# Refining a minibinder against an acyltransferase

The binder covered a surface of the acyltransferase made of loops and short stretches of strand, with polar side chains on one side, hydrophobic ones across the middle and basic ones at the far edge.

Target sequence: MGADSYIGEHSTIQSVDGHQVIAGKKCSISHNVRIYTSSNIANQDFSKELKKYSKDVVIEDYVWIGANVFINPECKIGKNSIVGANSVVTKDIPENSIYGGVPARLIRKKDFNVKNI

Starting binder, 73 residues: MRTIKVKNSLEMIDFVEKALVENAESEEEKKNAIQMAKGLRSVLKQYGEEGMKHERGMMEDILLDAGKKVKWV

The predicted pose of the binder on its target:
């Protein structure tokens, strides 16, 4: 994990051979977050040699991930974005965004014009 | 910039929900905002105030983006 980043209790970051979870600086990853770089391909015969889908997961700088979030392989969470608690991330999340839900969907693009409050 | 005063995490979640719903540009975004607030309340029930430390930081960031600064009272 990058500098000054935090990960909460009971969270799992599981990498498989050749694949990584890459987290930037100043990320906050809360409790019971599950991040995996591998998953079985659902459309196959599980009684035979299993086929898996494995890809890196990238969490860019200044990302907040709420408690009980699950992140699928290959997802990139863009800089300065927020993933709400109890979400399942199945796709990339753009920078400067607030996403949440099962599956995670856009709640709000951050509005930098409010900076001049 | 408006300052909002909160006494606890439940009250803070109410402000977050209100801010996200008011700023929603579609019914889908509004639905997602309501769902997020429900998720935060569930985390509060599951982990208590002591377990909400990082969710409060997230909520402060959400509220700041909506033009509101949090003061705990």
């Amino acid at each position: 994990m990058g500098a000054d980043s935090y990960i909460g209790e009971h969270s799992t970051i599981q990498s498989v051979d050749g694949h990584q979870v890459i987290a930037g600086k100043k990320c906050s990853i809360s409790h019971n977050v599950r991040i995996y770089t591998s998953s079985n391909i659902a459309n196959q015969d599980f009684s035979k040699e299993l086929k898996k889908y494995s890809k890196d997961v990238v969490i860019e700088d200044y990302v907040w991930i709420g408690a009980n979030v699950f992140i699928n392989p290959e997802c990139k969470i863009g800089k300065n974005s927020i993933v709400g608690a109890n979400s399942v991330v199945t796709k990339d999340i753009p920078e400067n965004s607030i996403y949440g839900g099962v599956p995670a969907r856009l709640i709000r693009k951050k509005d930098f014009n409010v900076k001049n409050i | 910039m408006r300052t909002i005063k909160v006494k606890n995490s439940l009250e803070m979640i109410d402000f977050v929900e209100k801010a996200l719903v008011e700023n929603a540009e579609s019914e889908e975004e509004k639905k997602n905002a309501i769902q997020m607030a429900k998720g935060l309340r569930s985390v509060l029930k599951q982990y208590g105030e002591e377990g909400m430390k990082h969710e409060r930081g997230m909520m402060e960031d959400i509220l700041l983006d909506a033009g509101k600064k949090v003061k705990w009272v």

The binder's second helix ran from target Ile107 past Asn86 to Asn68, and its third returned from target His31 across Trp64 and Ile82 to Lys110. All structures and binding effects were computed, not measured. Throughout, mutated residues belong to the binder and their contact partners to the target. Each step modified the best design so far and was compared with it.

## Step 1. Met58Asp

Met58 lay against target Trp64 and Ile82. Of the two designs, the starting one was predicted to be the far better binder. The variant could not be placed reliably, probably because a charge suited this hydrophobic patch poorly.

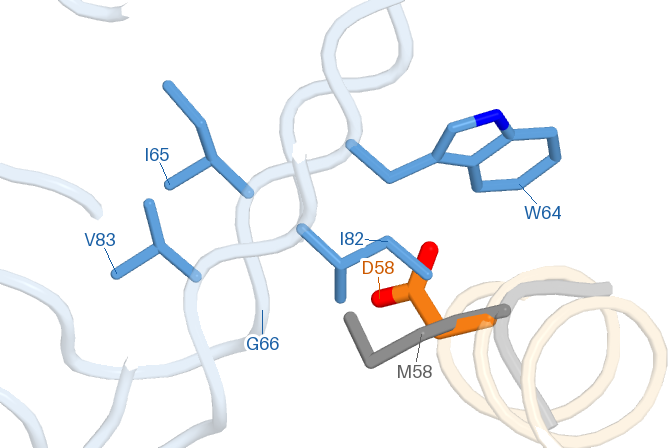
Met58Asp, with the old side chain gray, the new one orange and target residues, including Trp64 and Ile82, blue. Throughout, dashed lines are the polar contacts of just the one model drawn; the text follows the consensus of the predictions, so the two can differ.

## Step 2. Leu64Phe

Leu64 grazed target Val114. The computed outcome was essentially flat for binding, and leucine stayed. Phenylalanine reached Ile117 at the target's C-terminus, a contact that apparently added little.

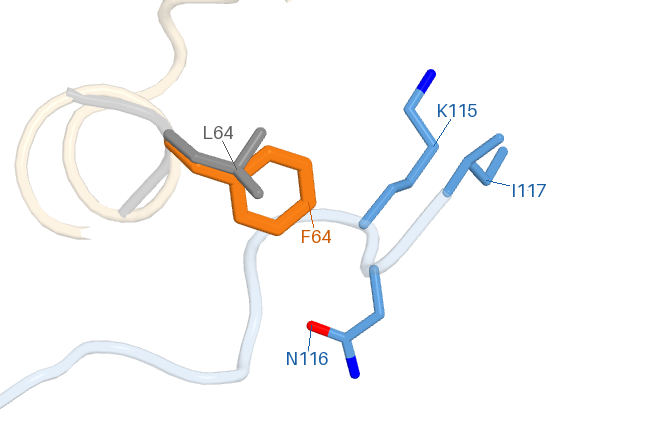
Leu64Phe with target Lys115, Asn116 and Ile117.

## Step 3. Gly39Asp

Gly39 hydrogen-bonded to target Asn86 through its backbone. The variant was predicted to bind far better and became the best design so far. Aspartate rested against Ala85 and Asn86 and hydrogen-bonded to the latter, which likely outweighed binder Met36 losing touch with target Gly84. Replacing flexible glycine may also have steadied the helix.

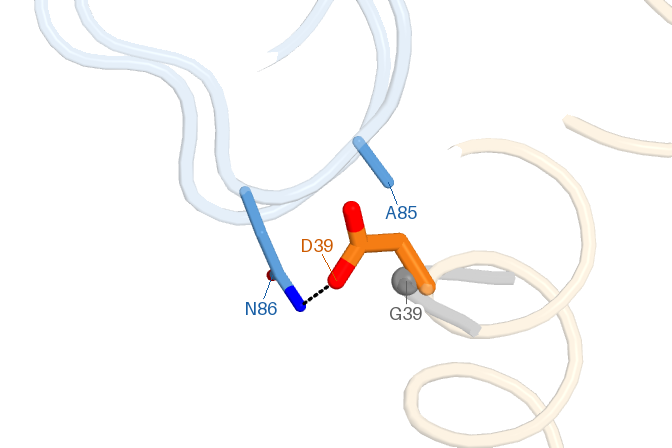
Gly39Asp with target Ala85 and Asn86.

## Step 4. Gln46His

Gln46 formed a hydrogen bond with target Asn68. The variant was expected to bind far less strongly and was discarded. Histidine found no stable partner, perhaps because its ring could not reproduce glutamine's reach. A new salt bridge from binder Glu28 to target Arg105 did not compensate.

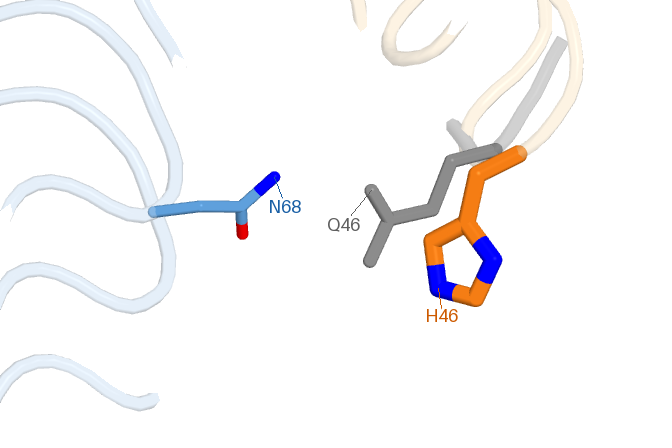
Gln46His with target Asn68.

## Step 5. Ile62Met

Ile62 nestled against target Ile82 and Ile98. Of the two designs, the best so far remained the better predicted binder. Methionine touched the same residues, so the contacts did not explain the decline, although its flexibility may have carried a cost.

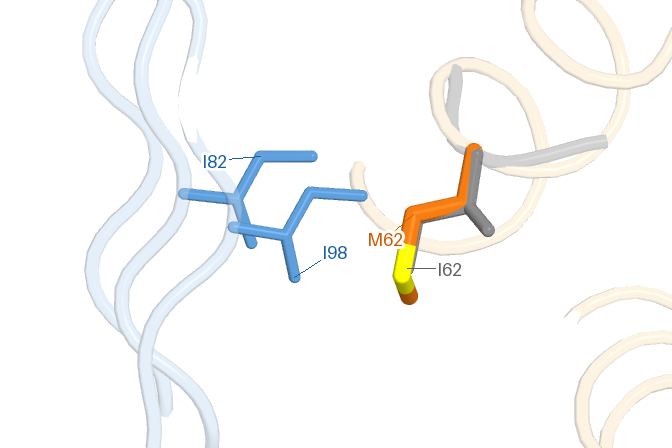
Ile62Met with target Ile82 and Ile98.

## Step 6. Glu29Lys + Ile62Leu

Glu29 skimmed target Leu106 and Ile107, while Ile62 met Ile82 and Ile98. The computed outcome was negative for binding, and neither mutation was kept. Lysine leaned on Leu106 and leucine retained isoleucine's partners, but binder Asn23 lost target Arg108 and binder Asp61 lost target Ile82. Either mutation could have been responsible.

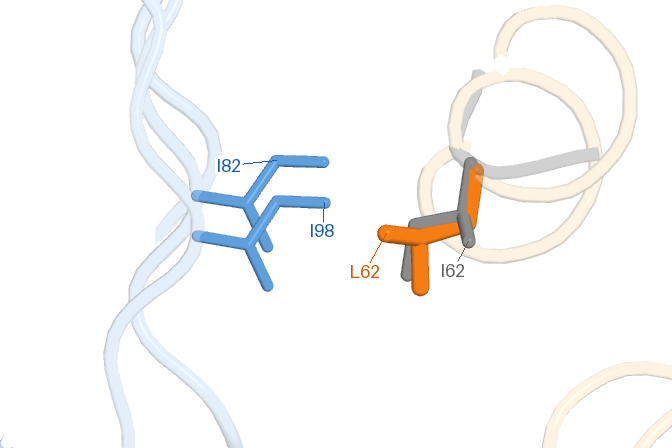
Ile62Leu with target Ile82 and Ile98.

## Step 7. Glu29Leu + His54Asn

Glu29 only brushed target Leu106 and Ile107, and His54 lay against Tyr6 and Ser30. The modelled interface bound better, and both mutations were carried forward.

Leucine settled onto Leu106 and Ile107, a plausible hydrophobic match. Asparagine fitted against Ser28, Ser30 and Trp64 and hydrogen-bonded to the Ile65 backbone. Binder Asn32 also gained packing and a hydrogen bond with target Arg105. The two mutations' contributions could not be separated.

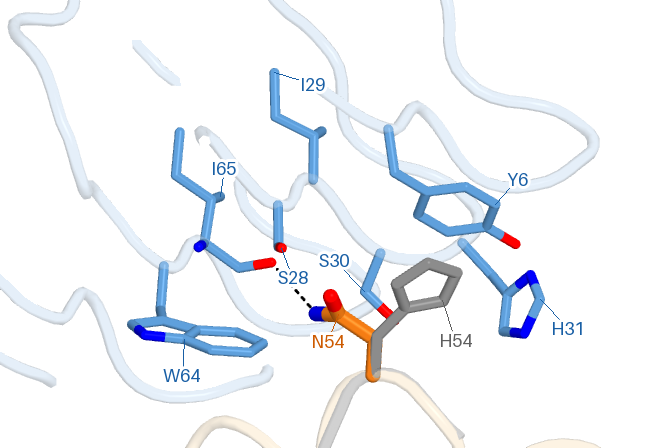
His54Asn with target residues including Tyr6, Ser28, Ser30, Trp64 and Ile65.

## Step 8. Met1Ser + Asn23Lys

Met1 made glancing contact with target Asn116 and Ile117, and Asn23 rested on Arg108. The variant was predicted to bind more strongly, and both mutations were kept. Serine had no lasting contact, while lysine lay against Arg108 despite their shared positive charge. These contacts left the gain unexplained.

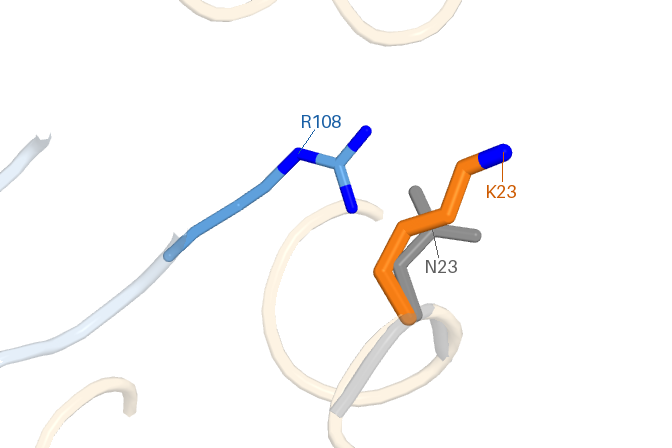
Asn23Lys with target Arg108.

## Step 9. Lys23Gln + Asp61Leu

Lys23 adjoined target Arg108, while Asp61 touched Ile82 and formed a salt bridge with Lys110. Of the two designs, the best so far was the better predicted binder and was retained. Glutamine added a hydrogen bond to Arg108, and leucine shifted to Trp64. Binder Met58 gained target Ile65, while binder Asn54 lost target Ser28. Losing the salt bridge may have outweighed the gains, though Asp61Leu was not tested alone.

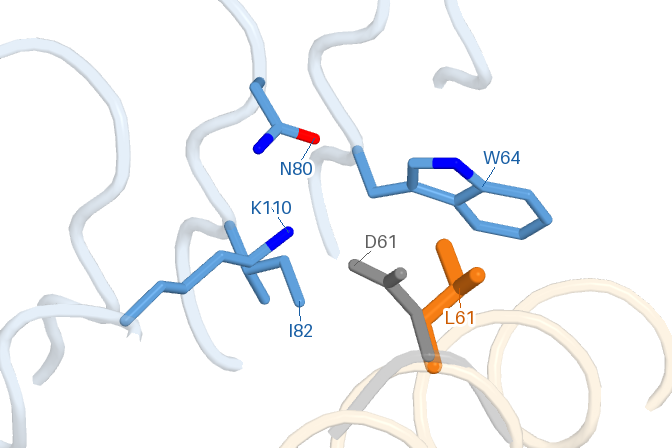
Asp61Leu with target Trp64, Asn80, Ile82 and Lys110.

## Step 10. Ala33Ile

Ala33 scarcely reached target Ile107. The computed outcome was strongly negative for binding, so alanine stayed. Isoleucine pressed against Ile107, but binder Leu29 lost target Leu106, and binder Asn32 lost both Ile107 and its hydrogen bond to the Leu106 backbone. The added bulk probably pushed the helix away from this strand.

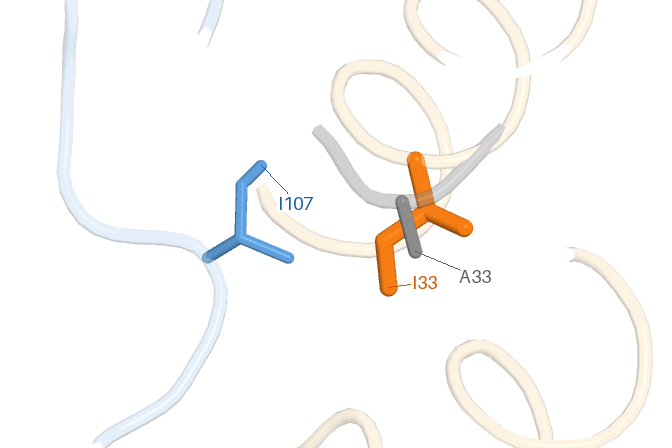
Ala33Ile with target Ile107.

## Step 11. Leu64Val

Leu64 lightly touched target Val114 and Asn116. The modelled interface bound about as well as before, and the mutation was not adopted. Valine made no persistent contact, again suggesting a peripheral position.

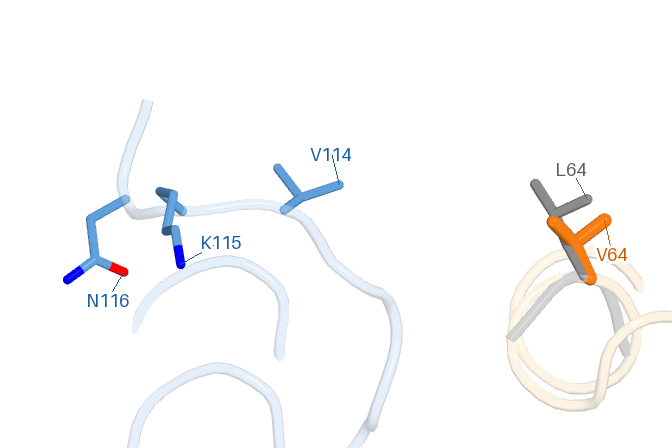
Leu64Val with target Val114, Lys115 and Asn116.

## Step 12. Ala33Pro + Lys69Asn

Ala33 grazed target Ile107, and Lys69 had no regular partner. The variant was expected to bind far less strongly and was set aside. Proline met Ile107 and Asn69 stayed out of contact, while binder Leu29 lost target Leu106 and Ile107, and binder Asn32 also lost Ile107. Proline, which lacks a backbone amide hydrogen, may have distorted the helix.

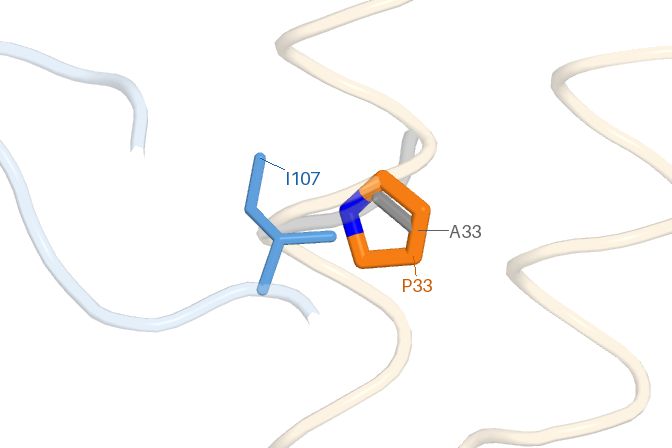
Ala33Pro with target Ile107.

## Step 13. Gln46Leu

Gln46 still hydrogen-bonded to target Asn68. Of the two designs, the best so far remained the better predicted binder by a wide margin. Leucine's nonpolar side chain merely brushed Asn68. Together with the histidine result, this suggested that the hydrogen bond mattered.

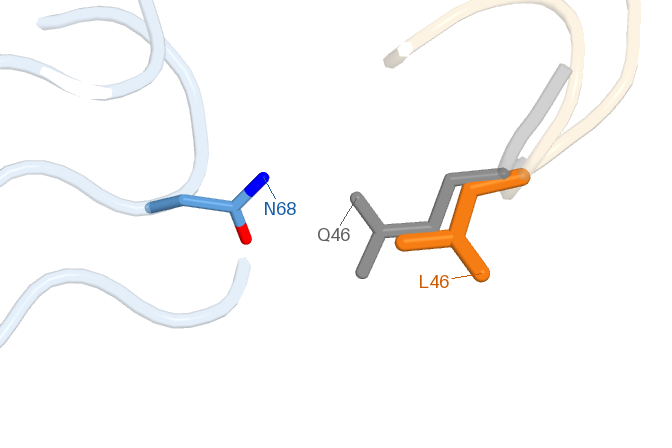
Gln46Leu with target Asn68.

## Step 14. Tyr47Gln + Gly57Tyr

Tyr47 lay against target His31 and hydrogen-bonded to Asn68, while Gly57 skimmed Trp64. The computed outcome was strongly negative for binding, and the pair was dropped. Glutamine kept His31 but lost the Asn68 bond, and the new tyrosine met Trp64.

Binder Gly51 lost its backbone hydrogen bond to target His31, and binder Asn54 lost target Ser28 and its bond to the Ile65 backbone. Either mutation may have disturbed this polar network.

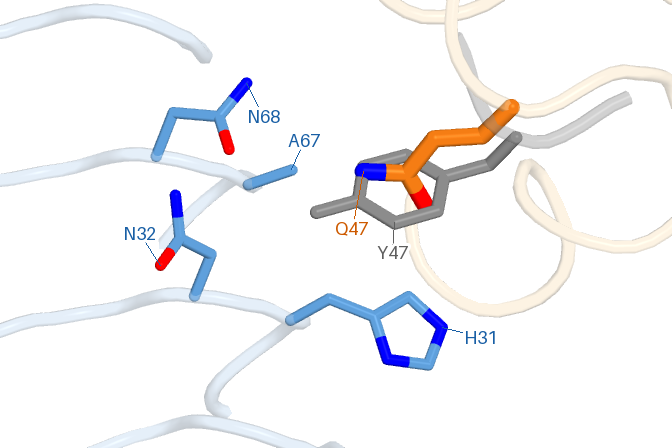
Tyr47Gln with target His31, Asn32, Ala67 and Asn68.

## Step 15. Tyr47Trp

Tyr47 bridged target His31 and Asn68. With tryptophan, the modelled interface bound worse, so tyrosine stayed. The larger ring contacted target His31 and Asn32, but the hydrogen bond to Asn68 disappeared, as did that from binder Gly51 to target His31. Aromatic packing apparently could not replace them.

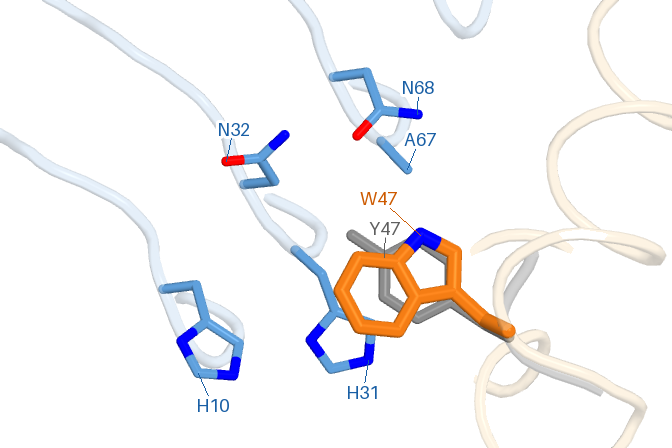
Tyr47Trp with target residues including His31, Asn32 and Asn68.

## Step 16. Asp39Pro + Ile62Val

Asp39 touched and hydrogen-bonded to target Asn86, and Ile62 spanned Ile82 and Ile98. The variant was predicted to bind far less strongly and was discarded. Proline met Ala85 and Asn86 without a hydrogen bond, the shorter valine reached only Ile98, and binder Asn32 lost target Ile107. The missing bond, reduced packing and helix distortion could all have contributed.

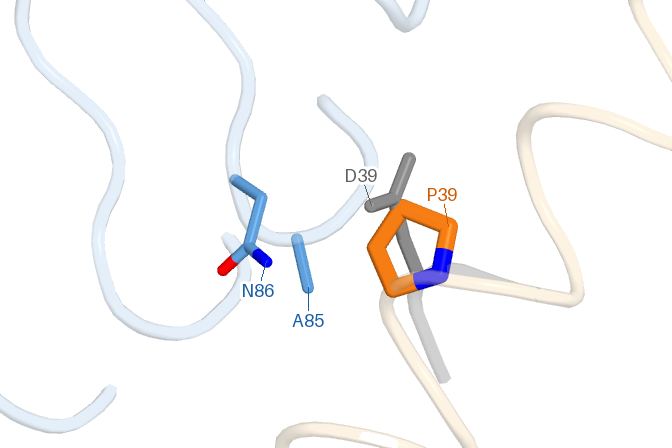
Asp39Pro with target Ala85 and Asn86.

## Step 17. Ser1Ala + Ala33Pro

Ser1 had no settled contact, and Ala33 just reached target Ile107. Of the two designs, the best so far remained much the better predicted binder. Ala1 found no partner, and proline again met Ile107 while binder Leu29 and Asn32 lost the same contacts as in step 12. The repetition pointed to proline, although it was never tested alone.

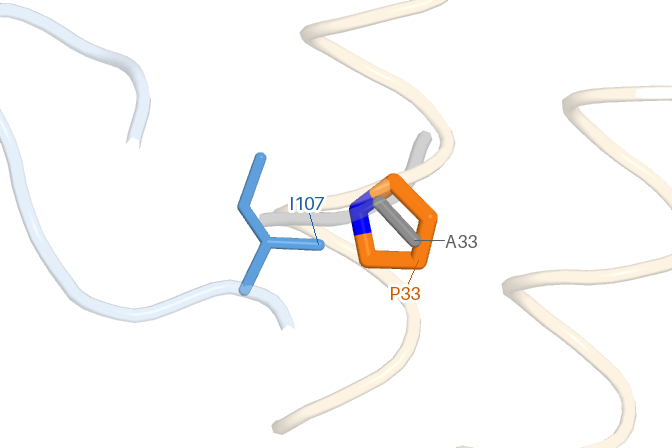
Ala33Pro with target Ile107.

## The resulting design and the target's preferences

The best design overall came from step 8 and carried Met1Ser + Asn23Lys + Glu29Leu + Gly39Asp + His54Asn. It was predicted to bind far better than the start, with a confidently modelled interface.

Final sequence: SRTIKVKNSLEMIDFVEKALVEKAESEELKKNAIQMAKDLRSVLKQYGEEGMKNERGMMEDILLDAGKKVKWV

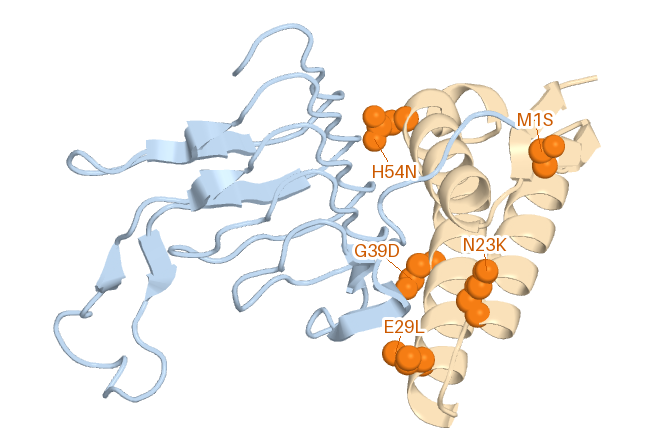
The final complex, with the target pale blue, the binder pale orange and side chains that differ from the start as orange spheres.

On the target's polar loops, the predictions favored well-placed hydrogen bonds: binder Asp39 to target Asn86, the only gain traced to a single mutation, and binder Gln46 and Tyr47 to target Asn68. Binder Asn54, bonded to the target's Ile65 backbone, was favored together with Leu29.

Across the hydrophobic middle, they favored nonpolar side chains of matching shape: binder Met58 on target Trp64 and Ile82, Ile62 on target Ile82 and Ile98, and Leu29 on target Leu106 and Ile107. At the basic edge, binder Asp61 and Asp65 formed salt bridges with target Lys110 and Arg108, respectively, although Asp65 was never varied.

The predictions disfavored aspartate at binder position 58, bulk at position 33, variants with proline in the second helix, and trading hydrogen bonds for extra packing. Position 64 tolerated both hydrophobic replacements without benefiting from either.